The target is a transcriptional regulator of the IclR family from Hyphomicrobiales. The site addressed by the binder, a 63-residue minibinder, spans helices, strands and loops and mixes nonpolar side chains with charged and polar ones.

Target sequence: MTLPEGDYIVAPVYKAIKVLEFVAESGRDVSLTEVANALGMPKTTVFRYLQTLSATMFLSHDAARDRYGVGLRFRGLARADNSMHRLRRVAVPVMRELNQTFNETINLAIESDGEIVYIEIMESTRTLRMQARVGSRNPLHTTALGKAILAHLRENERDALLARRLSEQTYRSIVDSKILRRQLKEVRTRGYAIEIGENEESAMCIGVAILDDLSYPIAAISLSAPEQRQTAELIDSASAALIEAGRKIAEQMAGG

Starting binder sequence: MKKITQSELAELLDRYEAPPDFIFLPALDREGAAIFEVISAKHFGWHPLEEFEKIYEEYLKSR

Computed backbone of the complex, before any changes:
Amino acid sequence: MTLPEGDYIVAPVYKAIKVLEFVAESGRDVSLTEVANALGMPKTTVFRYLQTLSATMFLSHDAARDRYGVGLRFRGLARADNSMHRLRRVAVPVMRELNQTFNETINLAIESDGEIVYIEIMESTRTLRMQARVGSRNPLHTTALGKAILAHLRENERDALLARRLSEQTYRSIVDSKILRRQLKEVRTRGYAIEIGENEESAMCIGVAILDDLSYPIAAISLSAPEQRQTAELIDSASAALIEAGRKIAEQMAGG
Amino acid sequence: MKKITQSELAELLDRYEAPPDFIFLPALDREGAAIFEVISAKHFGWHPLEEFEKIYEEYLKSR
Repeated sequence: MTLPEGDYIVAPVYKAIKVLEFVAESGRDVSLTEVANALGMPKTTVFRYLQTLSATMFLSHDAARDRYGVGLRFRGLARADNSMHRLRRVAVPVMRELNQTFNETINLAIESDGEIVYIEIMESTRTLRMQARVGSRNPLHTTALGKAILAHLRENERDALLARRLSEQTYRSIVDSKILRRQLKEVRTRGYAIEIGENEESAMCIGVAILDDLSYPIAAISLSAPEQRQTAELIDSASAALIEAGRKIAEQMAGG
Repeated sequence: MKKITQSELAELLDRYEAPPDFIFLPALDREGAAIFEVISAKHFGWHPLEEFEKIYEEYLKSR
């Protein structure tokens, strides 16, 4: 098993987490041998991790069949976690301020299963406006929200997502991985993503990742407008305001 | 400019370098020709990719 890069990784903790993740993602109970083979770990090592995780009820152990499944403590902690509701609660006042300042549609989204998912939207009051629905999905690679998230993902996660087939949403969609990686490097450097007409013709979007304490993108916030209203001044002021909004949301999320 | 693929666009982009504060967004138009949009007060809008050097030089003069 290959450990992630980092001076402060505690190998036994990392390995135990990987064992837990494998069992949870399997969708059925698994044997010690299946875990050892999947993770490339000696059976004696895997045994110690399975016993520890079972003793703490993160896993369950069927001793008669010698198989392991997800335990009650893991399920209990997953239900207690309501971080998406907290994120929306923290973000709404900030989004409202942006919406009032620019009178353009403001969106909040998370990454789920390789797509962005809208979780909060504040529409412009103008007749010609961008509209989205909470719960709808769009590709990561064609949206400013998704590009902002991709730019800040860990390299292996980003590589896995970009290795998938990338759909063309419009004739302007960028689906070439070399061009996308260049764009994502630029997004990391300047702090925001812009896409014009890549997900929806005649739409302009500016997006910023909301980063946790480890610089991991937990969400993204965006402004979307008809391309007809785009100006250099709007992009300049909106990108600055969105960067500040992302920082403020992240700060408030950390404060609990 | 002649119709190209995105892989060919990727190779053309190797010829163009700009700092992060000069925002250019490369694309193909409906005919498959290489274009870019620049975010600047002077040159706002879509331009043929071969105009990049001229537009970038004018940006440098105006900043």

All structures and binding effects described here come from computation, not from measurement. In the starting model, the binder's first helix lies against target K178, I179 and R182 and the loop preceding them. Its strands cover target I194 and I196, and its loops reach target Y171, E201 and Q230 to A232. Each round compares a mutation with the baseline, the best design up to that point.

Round 1 makes H43N in a binder loop, and the variant ranks higher than the starting design. Neither the histidine nor the smaller asparagine holds a lasting contact with the target, so the contacts do not explain the gain. H43N is carried forward.

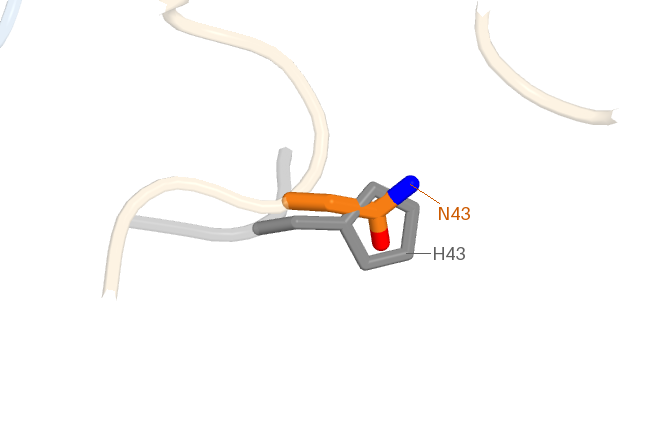
The H43N site, with the old side chain in gray and the new one in orange; target residues, blue in the close-ups, are too distant to appear here. Here and below, any dashes link polar atoms that lie close in one sampled model; the discussion ignores those that don't recur across predictions.

Round 2 introduces A10S in the first helix, and the modelled interaction gets much weaker. Binder A10 rests against target K178 and I179, whereas serine keeps only the contact with I179. A hydroxyl may be a less natural partner than a methyl group for the aliphatic stem of a lysine, although this is a small difference to account for so large a drop. The baseline keeps alanine.

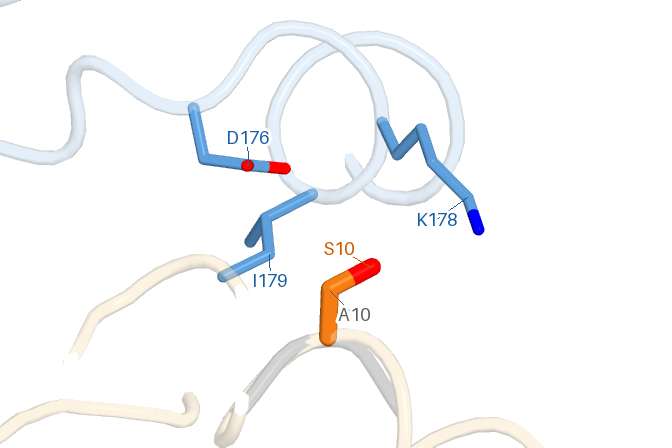
A10S shown with target D176, K178 and I179.

In round 3, L25N in the first strand is far inferior by the score. The leucine sits against target I194 and I196, while asparagine only grazes I194. The two side chains have a similar branched outline, but the amide is polar, and isoleucine side chains offer it no hydrogen-bond partner. Lost hydrophobic packing is the likely cause, and L25 stays.

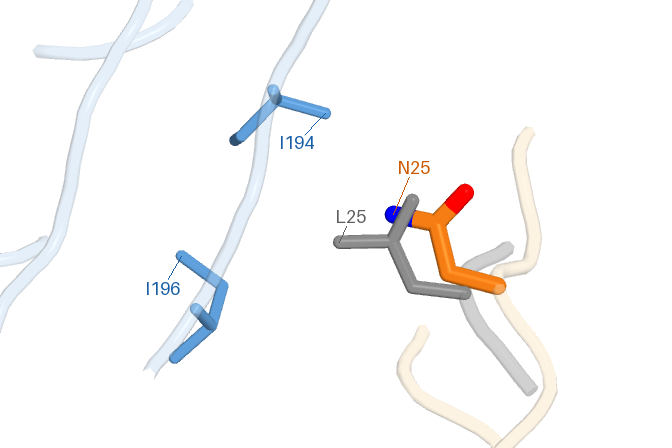
L25N beside target I194 and I196.

Round 4 tests F44Y in a binder loop, and the design ranks much lower. Phenylalanine lies across target Q230, T231, A232 and I235. Tyrosine still touches Q230 and forms hydrogen bonds with its backbone and side chain, but it loses the rest of that surface. Accommodating the hydroxyl appears to shift the ring, and the new hydrogen bonds do not seem to repay the lost packing. The mutation is dropped.

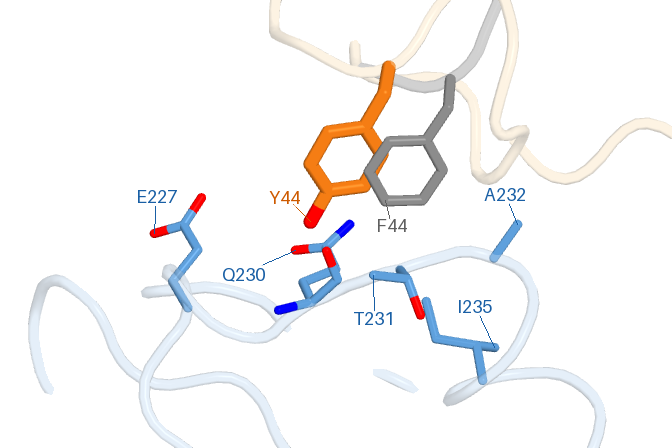
F44Y with target E227, Q230, T231, A232 and I235.

With Q6K in the first helix, round 5 gives a much weaker modelled interaction. Binder Q6 hydrogen-bonds to the backbone of target S173, V175 and D176 and leans on I174. A glutamine amide can both donate and accept hydrogen bonds, while the longer, charged lysine can only donate, which may prevent it from matching this loop. The variant cannot be placed reliably on the target, so its own contacts are unknown. Q6 is retained.

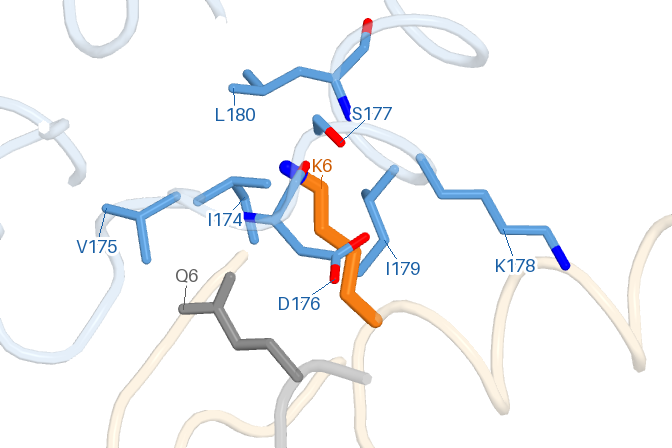
Q6K laid onto the earlier design's pose, with target residues I174 through L180.

Round 6 tries Q6D at the same position, and this variant ranks far below the baseline. Its position on the target is also too uncertain for contacts to be read. Aspartate is shorter than glutamine, and its charged side chain has no hydrogen-bond donor. Since both a positive and a negative replacement fare badly, the target loop probably favors the reach and bonding pattern of the neutral glutamine, which stays in place.

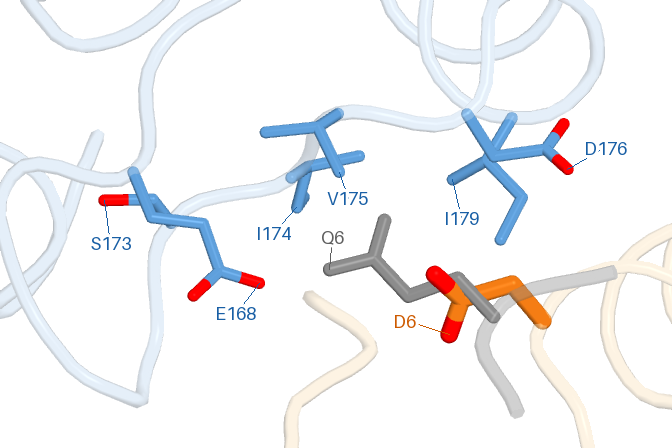
Q6D among target E168, S173, I174, V175, D176 and I179.

Round 7 places E37F in the second strand, and the modelled interaction gets stronger. The glutamate makes a hydrogen bond to target Q230 but lies near target E227, another negative charge. Phenylalanine gives up that bond and settles against target I196 and M204. The gain may reflect relief of charge repulsion, added nonpolar packing or both, as this one substitution cannot separate them. E37F joins H43N in the baseline.

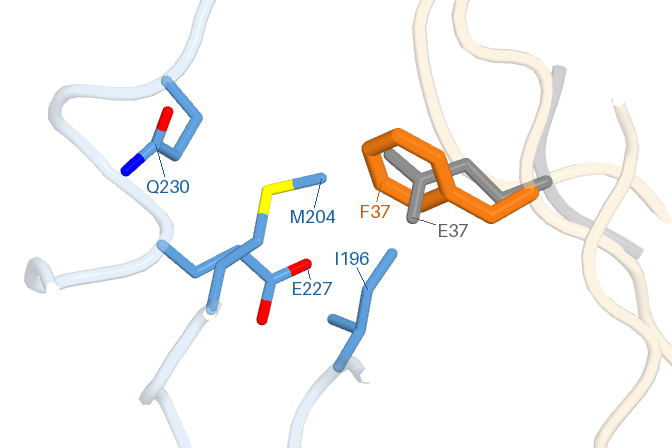
E37F shown with target I196, M204, E227 and Q230.

In round 8, A10L in the first helix is inferior by the score. Leucine touches target K178 and I179, just as alanine does, but contacts farther along the helix disappear: binder L13 no longer meets I179, and binder D14 loses its salt bridge to K178. The larger side chain plausibly props the helix away from the target, at a cost to its neighbors. The baseline is unchanged.

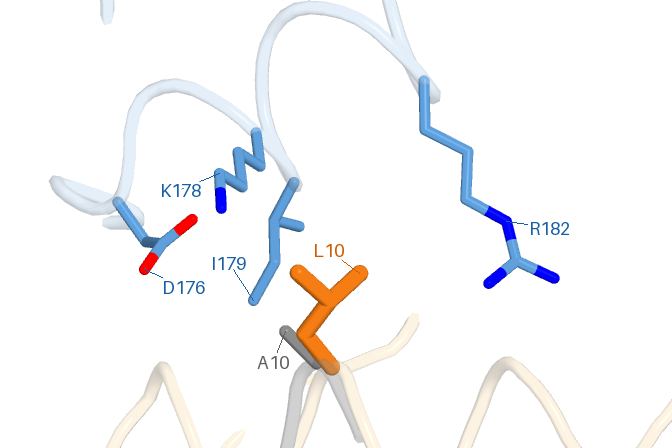
A10L with target D176, K178, I179 and R182.

Round 9 makes W46D in the third strand, and the design ranks far lower. The tryptophan lies against target R172 and I196 and donates a hydrogen bond to target E227. No dependable bound arrangement emerges for the variant, so any explanation rests on the old contacts. Aspartate lacks both the broad ring and the donor, and it could bring a negative charge close to E227. W46 is kept.

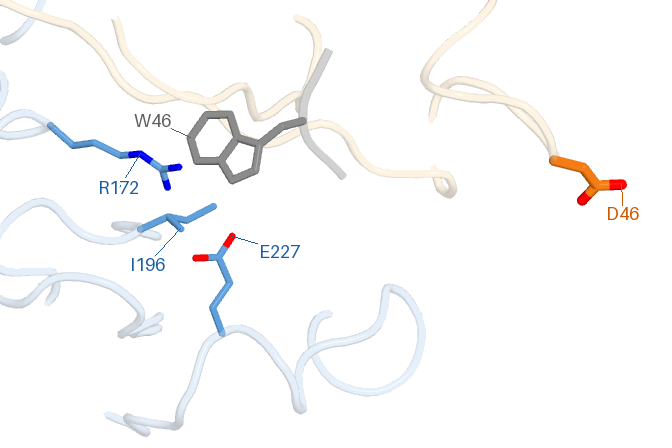
W46D laid onto the earlier design's pose, with target R172, I196 and E227.

Round 10 introduces L13R in the first helix, and the modelled interaction stays about the same. Leucine contacts target I179, and its backbone hydrogen-bonds to target R182. Arginine instead lies along R182, close to that residue's positive charge, and forms a salt bridge with target E186. Binder D14 also gains a salt bridge to R182, while the backbone of binder Y16 loses its hydrogen bond there. These gains and losses appear to cancel, and L13 remains.

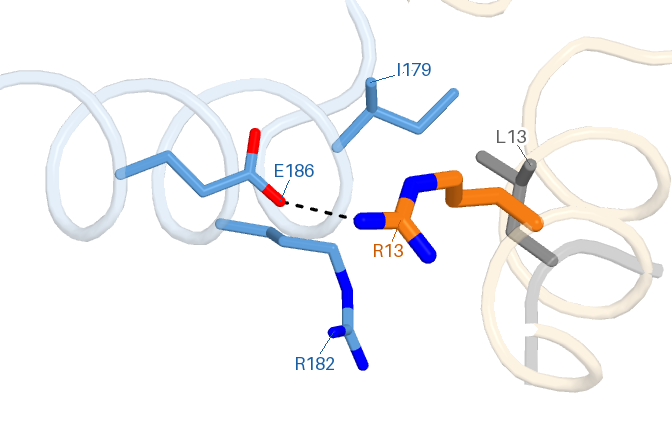
L13R beside target I179, R182 and E186.

Round 11 applies A10S again, now to the baseline containing F37, and the variant ranks about level with it. As in round 2, serine keeps the contact with target I179 and loses the one with K178, so that loss alone cannot explain the earlier large penalty. The two backgrounds differ only by E37F, which may make the interface more tolerant, although variability in the prediction is also possible. The serine is not adopted.

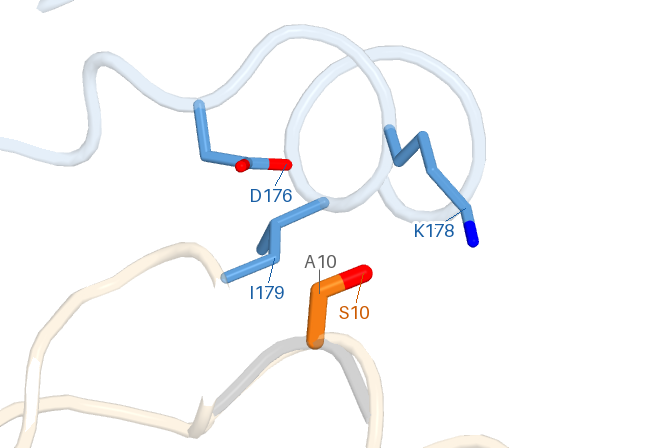
A10S in round 11, with target D176, K178 and I179.

In round 12, D29N in the first strand is superior by the score. Aspartate and asparagine both just brush target Y171, so the direct contact does not account for the result. Elsewhere, binder A18 comes to rest on target E186, and binder F37 loses touch with target M204. Removing a negative charge may alter the electrostatics or the seating of the binder, but neither explanation is established. D29N enters the baseline.

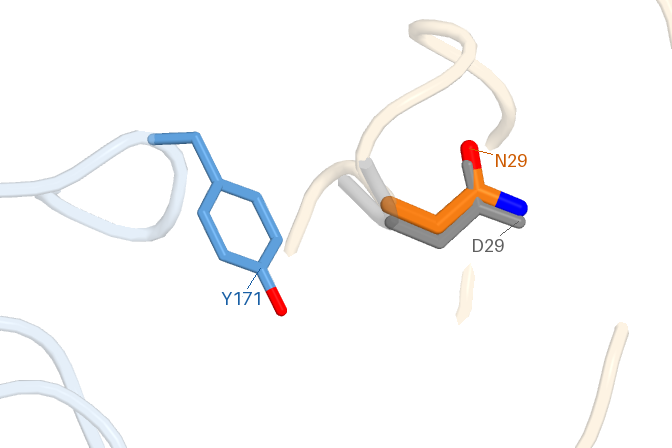
D29N next to target Y171.

Round 13 tests L28I, also in the first strand, and the ranking is essentially unchanged. Either isomer makes only marginal contact with target Y171 and R172. Moving the branch point preserves size and nonpolar character, and the target presumably sees too little of this side chain to distinguish the two shapes. The baseline keeps L28.

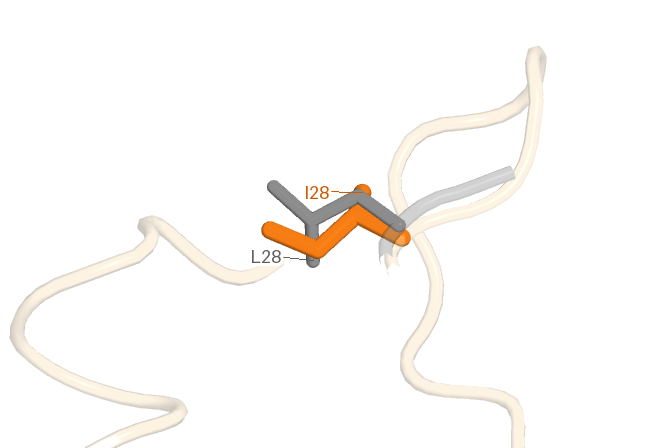
The L28I site, with no target residue near enough to be drawn.

With R30K in a binder loop, round 14 leaves the modelled interaction about as strong as before. Arginine rests on target Y171 and forms a salt bridge with target E201. Lysine preserves the positive charge and the contact with the tyrosine, but not the bridge. This suggests that the ion pair contributes little on balance, as often happens when water competes for charged groups. R30 stays.

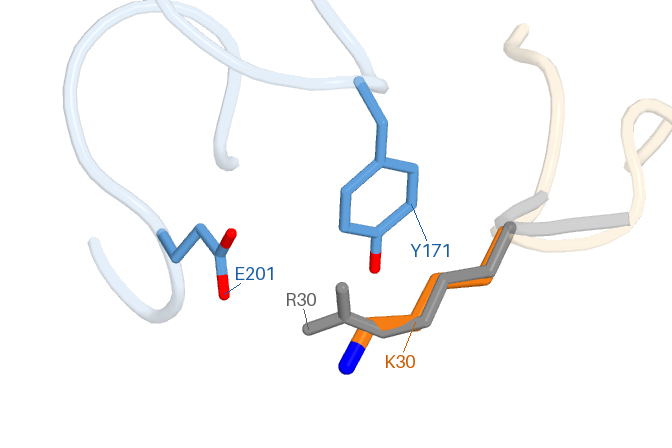
R30K shown with target Y171 and E201.

Round 15 makes I39V in the second strand, and the variant is comparable to the baseline by the score. Isoleucine reaches target I194 and I235, while valine, one carbon smaller, reaches only I235. Valine remains nonpolar and well suited to a strand, and the contact with I194 may be dispensable because binder L25 also covers that residue. The mutation is not carried forward.

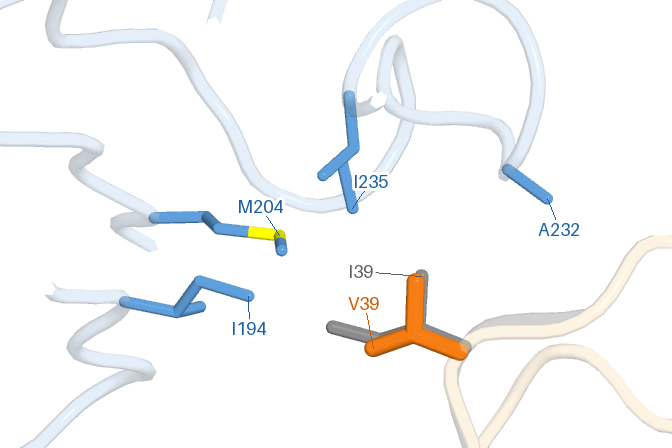
I39V among target I194, M204, A232 and I235.

Round 16 places I23Q in the first strand, and the design ranks roughly even with the baseline. Isoleucine only skims target R190, Y192 and I194. Glutamine fits against R190 and Y192 and hydrogen-bonds to the latter, and the backbones of binder P19 and P20 gain hydrogen bonds to R190. Binder I39, however, loses its contact with I194. The new polar contacts may do little more than replace bonds to water, which would explain the absence of a net gain. I23 is retained.

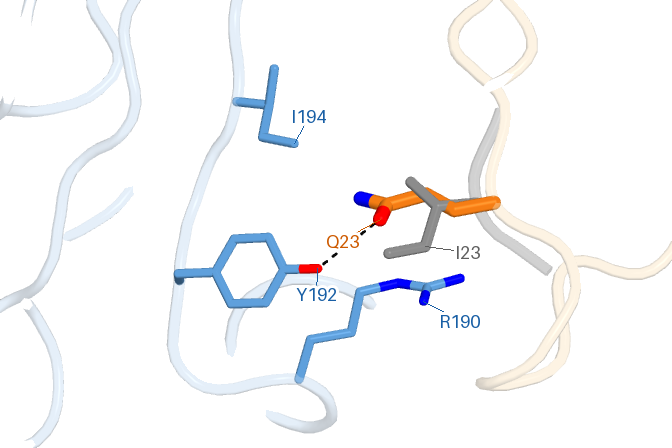
I23Q with target R190, Y192 and I194.

The best design overall is the baseline set in round 12, which carries H43N, E37F and D29N. It ranks far higher than the starting design, and its interface is predicted with confidence.

Final binder sequence: MKKITQSELAELLDRYEAPPDFIFLPALNREGAAIFFVISAKNFGWHPLEEFEKIYEEYLKSR

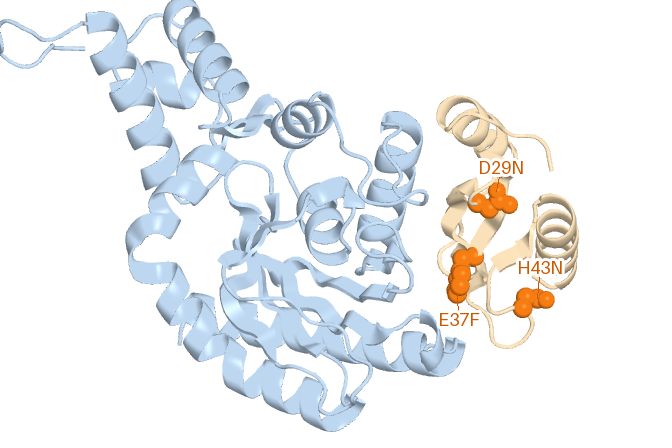
The whole final complex, with the target in pale blue, the binder in pale orange and the side chains that differ from the start as orange spheres.

For this target, the predictions favor a binder that combines a precise polar anchor with broad nonpolar coverage. The anchor is a glutamine at binder position 6, bonded to the backbone of the target loop from S173 to D176. The coverage comes from leucine at 25, phenylalanine at 37 and tryptophan at 46, which converge on target I196, and from phenylalanine at 44 against target Q230, T231, A232 and I235. A small residue suits binder position 10, where alanine is more dependable than serine and leaves binder L13 and D14 able to reach target I179 and K178. Asparagine is preferred to the starting residues at 29 and 43, for reasons the contacts leave open. Positions 13, 23, 28, 30 and 39 tolerate the substitution tried at each, without a predicted benefit.

The predictions argue against a charged residue at binder position 6, a bulky one at 10, small polar replacements at 25 and 46, an added ring hydroxyl at 44, and an acid at 37 beside target E227. They favor keeping the glutamine anchor and the close nonpolar fit over adding hydrogen bonds or salt bridges for their own sake.